The starting design is a 79-residue minibinder that rests its first and fourth helices against HndA, a subunit of a bacterial NADP-reducing hydrogenase.

Target: MVAGDIEFSDELQTYIDEWSKKEGGLVMMLHRIQNEYGFVSRAAAEKLSLISGIPLARIYGVITFYHFFKTEKPGKHRIAVCMGTACYLKGGQDLLEETRSILSVEPGEVTDDGIFSVDEVRCLGCCGLSPVIMIDDEVYGKLTKEQLPSIIAKYRER

Starting binder: SISFDELLDKMMAAKGDFSPELFEDMVEFAEDMYKKDPSPEAKKALDLAKKMKREGDNDDFNEFELLLMDVYERVEKRQ

Predicted structure:
Amino acid sequence: MVAGDIEFSDELQTYIDEWSKKEGGLVMMLHRIQNEYGFVSRAAAEKLSLISGIPLARIYGVITFYHFFKTEKPGKHRIAVCMGTACYLKGGQDLLEETRSILSVEPGEVTDDGIFSVDEVRCLGCCGLSPVIMIDDEVYGKLTKEQLPSIIAKYRER
Amino acid sequence: SISFDELLDKMMAAKGDFSPELFEDMVEFAEDMYKKDPSPEAKKALDLAKKMKREGDNDDFNEFELLLMDVYERVEKRQ
Repeated sequence: MVAGDIEFSDELQTYIDEWSKKEGGLVMMLHRIQNEYGFVSRAAAEKLSLISGIPLARIYGVITFYHFFKTEKPGKHRIAVCMGTACYLKGGQDLLEETRSILSVEPGEVTDDGIFSVDEVRCLGCCGLSPVIMIDDEVYGKLTKEQLPSIIAKYRER
Repeated sequence: SISFDELLDKMMAAKGDFSPELFEDMVEFAEDMYKKDPSPEAKKALDLAKKMKREGDNDDFNEFELLLMDVYERVEKRQ
């Protein structure tokens, strides 16, 4: 059992302690893990199983059921589409759909060349700039779907 | 009313082939969430559940689930 090689932040540990005992807690804890690390590694899943008491088979049953959970490291460049309340209402879904079209991947997947991964994220704290995409650490606000191809192309050349 | 874990178990057991009864459970859960948290994302989750029930497919399931998780977390924190 090599569950102890990953270290959860204090904030994540507190979240896990709170949600381990609640209805729907497994899904919430997995979502929080993925938000923090970009994917659910085997080490993270094993550690979650150890500290929560939830069998690893149950954890992976949930991971494989929800298509948005990823068990692979994100692509070289991570595209995060904000799907929080303000962004969603102002066209975040349109940006997500255009990103899917350009890259031919679903959220949670990595392009075949490993360059891009696409995520739906809850809220980036930038709702005044909505709709918002983040690529790596760069925020792109007030976007239209027509601007996406050129922005994405910038990162293909890196 | 159906709990989050009961709904999850039913959805997982369906293996992508959602029955009319399962869609009804999804709508009812989303209605309860919207009643407890009348936010735009709870309304959208409910609308997506109703759309999936009406159309008999689960094309909108990922969006539905992401919204529902956000709403459910807020509802549970208020308790």

On the binder's helix 1, F4 and D5 meet the target's E23–G24 loop, while L8, M11 and M12 gather around target F65. Helix 4 runs from that aromatic patch, past target V27 and M28, to target Y15 and W19. All structures and binding effects here come from computation rather than experiment. Each step mutates the baseline, meaning the best design so far.

Problem: Binder M11 (helix 1) and F61 (helix 4) both touch target F65. State whether M11F+F61Y is favourable or unfavourable for binding.

Solution: Strongly unfavourable, by prediction. No reliable bound arrangement emerges. The larger side chains may crowd F65, but neither mutation can be blamed alone.

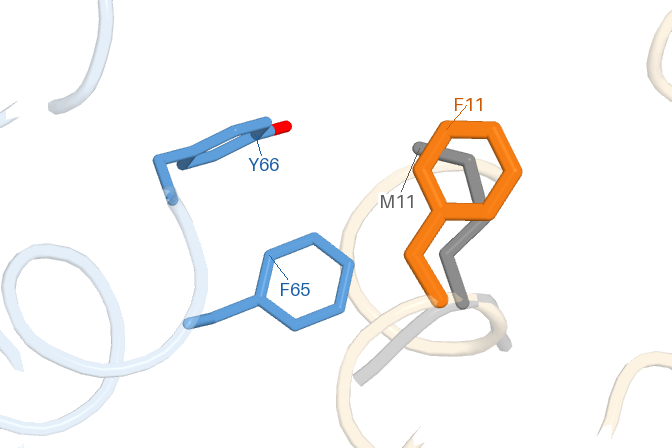
M11F overlaid on the earlier pose, with the old side chain gray, the new one orange and target F65 and Y66 blue. Dashes in these pictures mark polar contacts in a single prediction; the discussion ignores those that don't recur across predictions.

Problem: On helix 4, N62 grazes target H67 and E76 leans on target W19. Would ordering N62D+E76M give you a better binder?

Solution: Yes, a better one is predicted, and both mutations enter the baseline. D62 now lies against H67 and hydrogen-bonds to it. M76 keeps W19 and adds a backbone hydrogen bond with target K22. A carboxylate plausibly suits histidine, and methionine an indole ring, though their contributions cannot be separated.

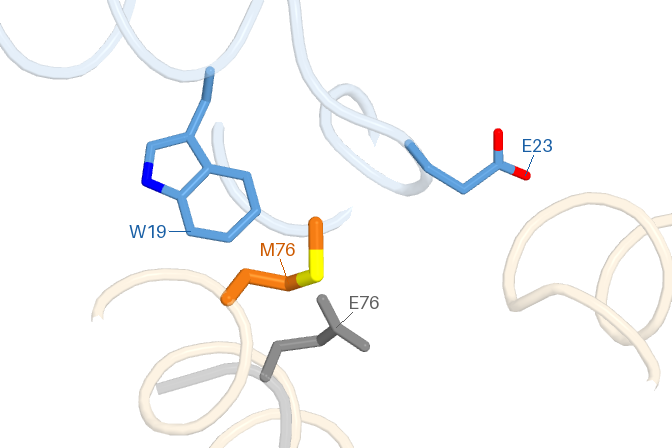
E76M beside target W19 and E23.

Problem: Binder D5 makes backbone hydrogen bonds with target E23 and G24, despite sharing E23's negative charge. What would you expect from D5E?

Solution: Expect weaker binding. E5 keeps the G24 bond but loses the one to E23, and binder L8 and M12 lose target F65 and G61 respectively. The extra methylene probably disturbs how helix 1 sits.

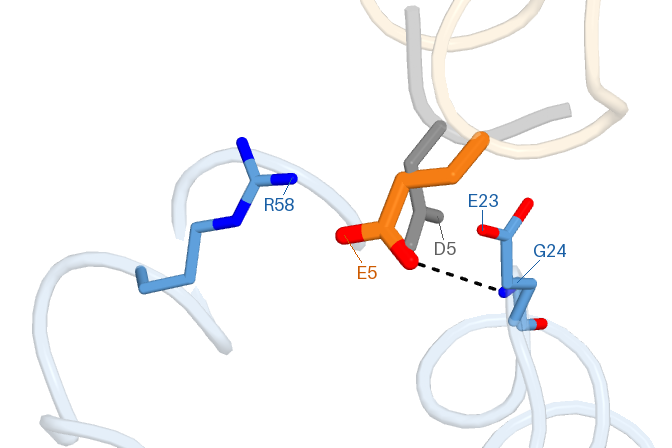
D5E with target E23, G24 and R58.

Problem: Binder L8 touches target F65 and Y66, and binder M11 also meets F65. Suppose someone swaps in L8D+M11A. Is that an upgrade?

Solution: No, a large predicted downgrade, with no dependable placement on the target. Putting a charge beside aromatic rings while trimming a nonpolar neighbour likely undermines the hydrophobic patch.

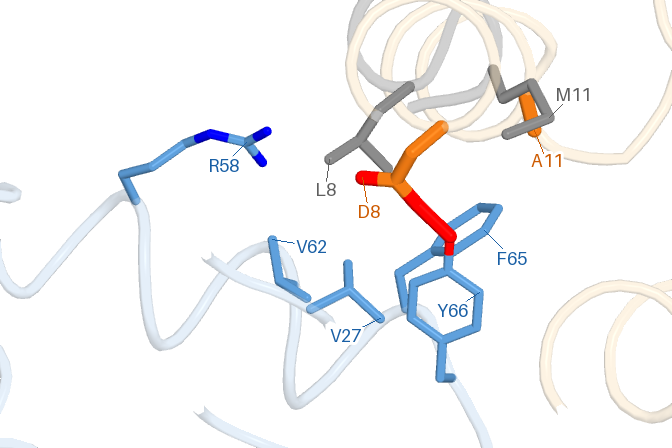
L8D+M11A near target V27, V62, F65 and Y66.

Problem: Does L8I, changing only that leucine beside target F65 and Y66, represent an improvement?

Solution: No; modelled binding is about the same, so leucine stays. I8 touches target V27 instead of the rings, apparently trading one nonpolar contact for a comparable one.

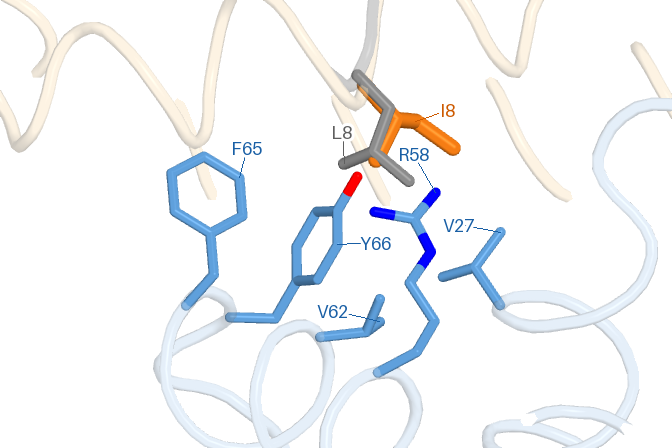
L8I among target V27, V62, F65 and Y66.

Problem: E73, on helix 4, hydrogen-bonds to target Y15 and lies against Y15 and W19. Relative to the baseline, would E73P raise or lower binding?

Solution: It is expected to lower it. P73 contacts target M28 and H31 instead, while binder M69 loses M28. Proline cannot make the Y15 bond and may also distort the helix.

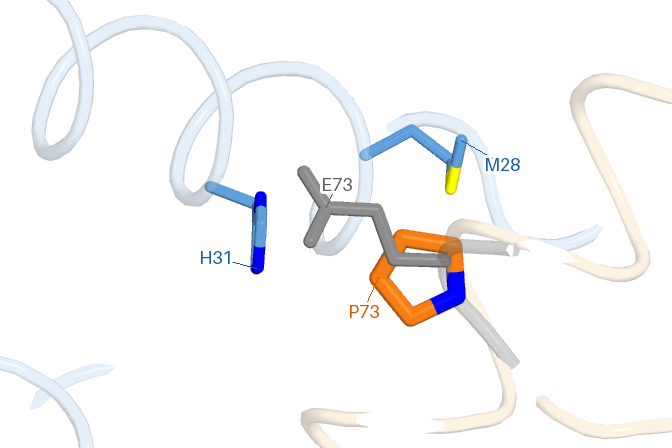
E73P with target M28 and H31, the old binder overlaid on the new pose.

Problem: Return to binder D5, hydrogen-bonded to the target's E23–G24 loop. Is D5F favourable or unfavourable?

Solution: The prediction is very unfavourable and yields no trustworthy complex. Together with D5E, this suggests that the loop accommodates a short polar side chain better than a longer or bulkier one.

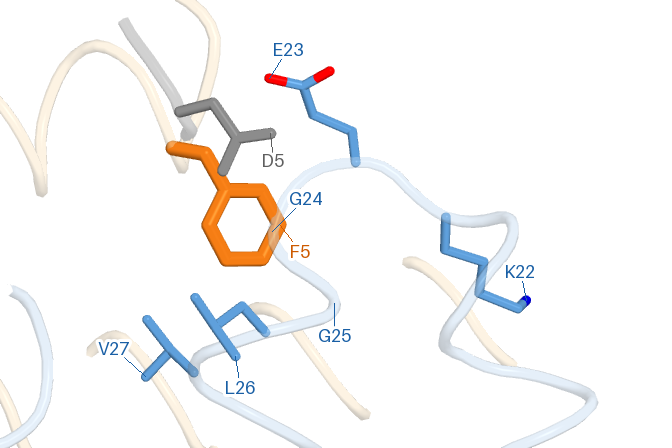
D5F overlaid on the earlier pose, beside target K22 through V27.

Problem: Binder M12 covers target G61, V62 and F65, while D60, in a binder loop, has no lasting contact. Would ordering M12Y+D60Q give you a better binder?

Solution: No, a worse one is predicted. The binder shifts: Y12 meets target Y66 and F68, and binder F4 leaves target G24 and V27. Q60 remains unengaged. Tyrosine may fit poorly over G61, although D60Q could also contribute.

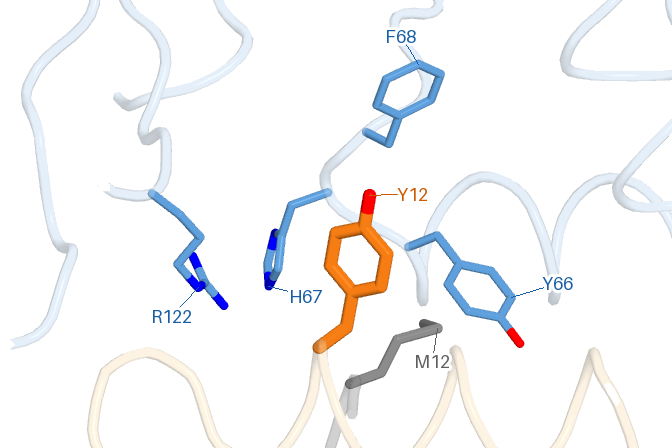
M12Y with target Y66, H67, F68 and R122, the old binder overlaid on the new pose.

Problem: Binder F61 rests against target F65. What would you expect if F61E were applied?

Solution: Expect much weaker binding. E61 scarcely reaches F65, and binder F4 loses target G24 and V27. A charged side chain is presumably a poor substitute for contact between two rings.

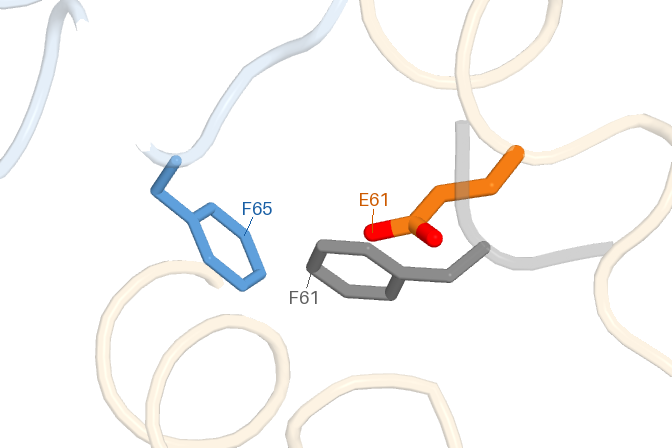
F61E next to target F65.

Problem: Suppose L8F replaces the binder leucine that touches target F65 and Y66. Would that be an upgrade?

Solution: No, a steep computed downgrade, without a convincing docked position. Aromatic neighbours do not guarantee room for another ring, and phenylalanine is probably too bulky here.

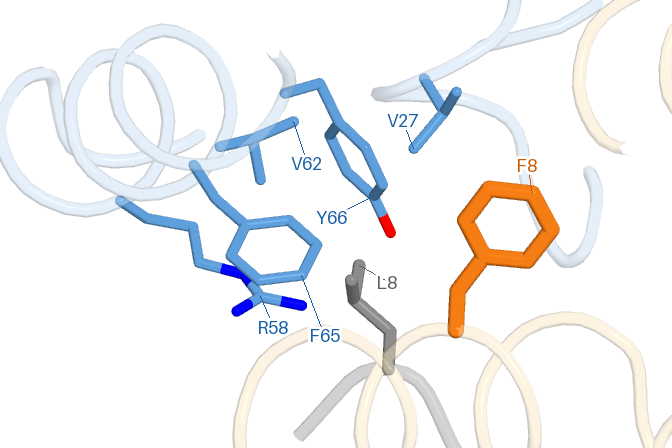
L8F with target V27, R58, V62, F65 and Y66.

Problem: E63, on helix 4, has no consistent partner on the target. Does E63Q improve binding?

Solution: No; predicted binding is neither better nor worse, and E63 stays. Q63 only brushes target R122, so the charge seems to matter little in this baseline.

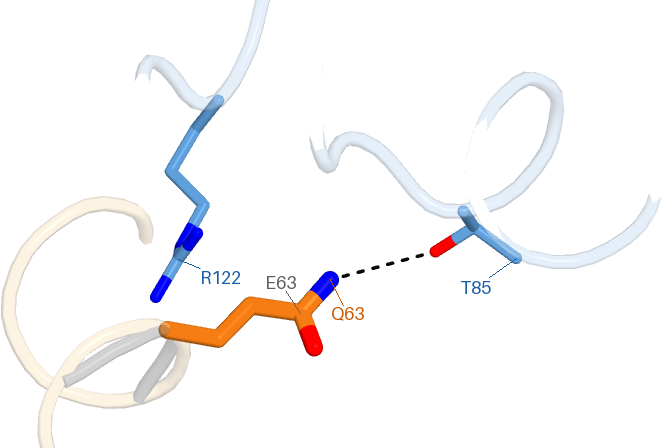
E63Q near target T85 and R122, the old binder overlaid on the new pose.

Problem: Y72, on helix 4, touches target E23 and M28 and hydrogen-bonds to the E23 backbone. Would Y72F raise or lower binding?

Solution: Neither; binding is expected to hold level, so tyrosine remains. F72 still touches E23 but loses the bond and M28. Binder F4 gains a backbone hydrogen bond with E23 and binder E73 reaches M28, which may compensate.

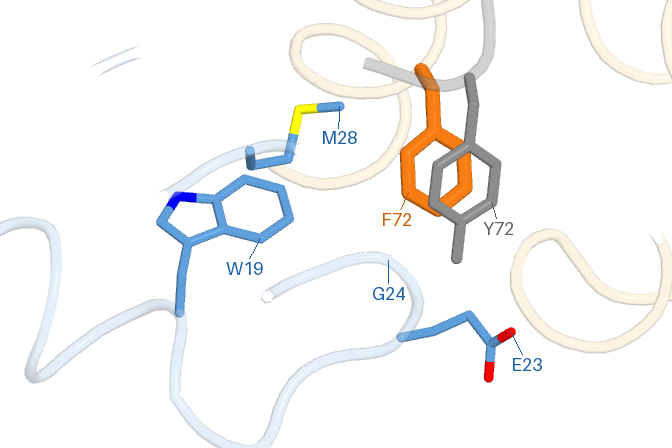
Y72F beside target W19, E23, G24 and M28.

Problem: Consider binder L8 again, against target F65 and Y66. State whether L8W is favourable or unfavourable.

Solution: Highly unfavourable in the model, which cannot place the binder with confidence. As with phenylalanine, the likely cause is a ring in a space sized for leucine or isoleucine.

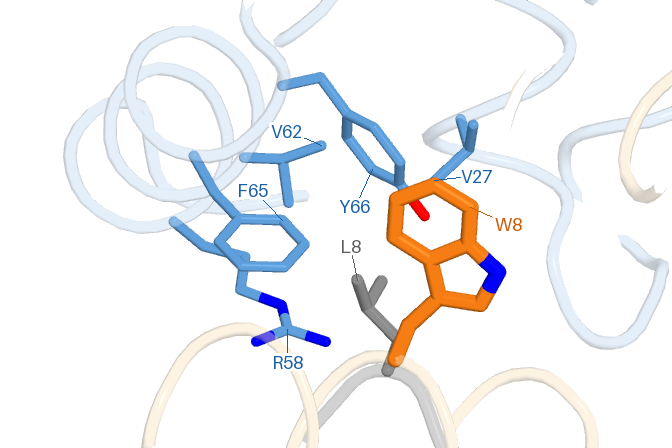
L8W overlaid on the earlier pose, near target V27, V62, F65 and Y66.

Problem: Binder E73 reaches target Y15 with a hydrogen bond and also touches W19. Would ordering E73D give you a better binder?

Solution: No, a far worse one is predicted. D73 hydrogen-bonds to W19 and touches target M28, but loses Y15. Proline loses Y15 too, so glutamate's reach appears important. The contacts do not explain why aspartate fares worse than proline.

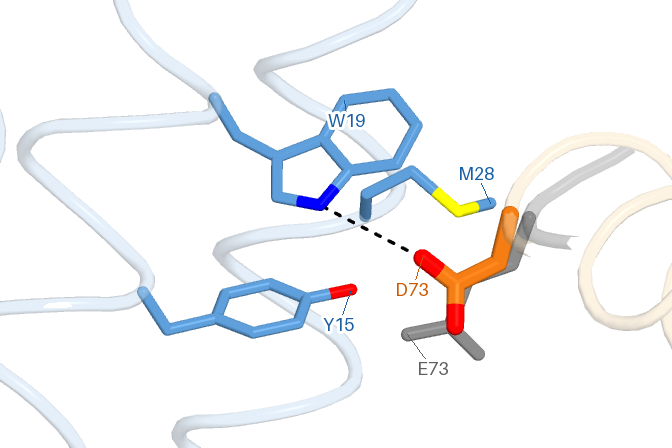
E73D with target Y15, W19 and M28.

Problem: F64, on helix 4, makes no sustained contact with the target. What would you expect from F64W?

Solution: Expect stronger binding, and W64 joins the baseline. It has no regular target partner either, so the contacts leave the gain unexplained. Better packing within the binder is one possibility.

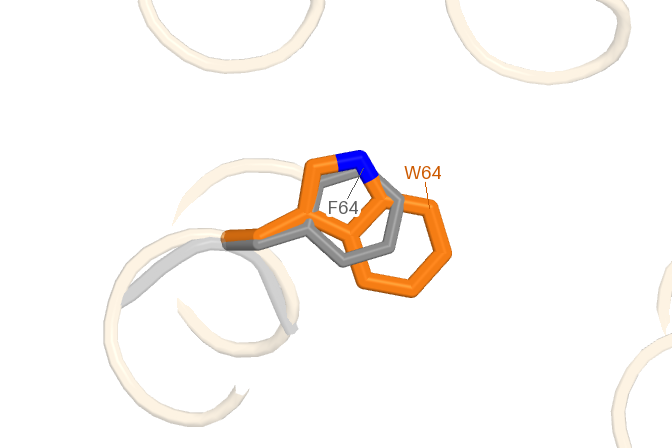
F64W, the old binder overlaid on the new pose, with no target residue near enough to draw.

Problem: E65, on helix 4, lies against target Y66. Suppose someone swaps in E65M. Is that an upgrade?

Solution: Yes, a predicted upgrade, and it is kept. M65 retains Y66 and adds target V27 and F68. Nearby, binder L8 gains V27 and loses target F65, while binder F4 gives up V27. A flexible, uncharged side chain probably suits this hydrophobic surface better than a carboxylate.

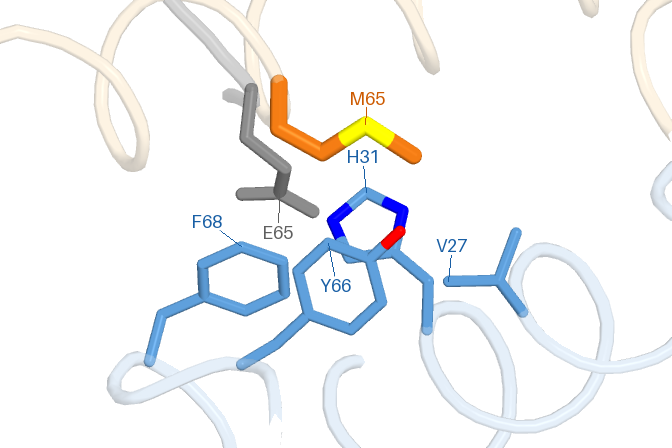
E65M among target V27, H31, Y66 and F68.

The best design overall carries N62D+F64W+E65M+E76M. It is predicted to bind far better than the start, with a confidently modelled interface.

Final binder: SISFDELLDKMMAAKGDFSPELFEDMVEFAEDMYKKDPSPEAKKALDLAKKMKREGDNDDFDEWMLLLMDVYERVMKRQ

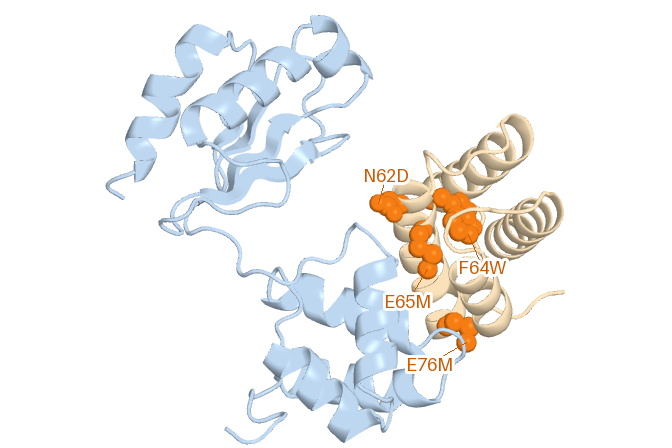
The final complex, with the target pale blue, the binder pale orange and the side chains changed from the start as orange spheres.

For this target, the predictions favour a nonpolar centre, with binder L8, M12, F61, M65 and M69 covering target V27, M28, V62, F65, Y66 and F68. Binder position 8 suits leucine or isoleucine, 61 phenylalanine and 65 methionine. Tryptophan is favoured at 64, away from direct contact.

At the edges, they favour polar side chains of a particular length: short D5 at the target's E23–G24 loop, and longer E73 reaching target Y15. Binder D62 and M76 are supported as a pair. The hydroxyl of binder Y72 looks dispensable, as does the charge of E63 at the step where it is changed, although E63 forms a salt bridge with target R122 in the final model.

The predictions argue against rings at binder positions 5 and 8, lengthening D5, glutamate at 61, and proline or aspartate at 73. They also suggest keeping M11 and M12, with less certainty, since each changes only alongside another mutation.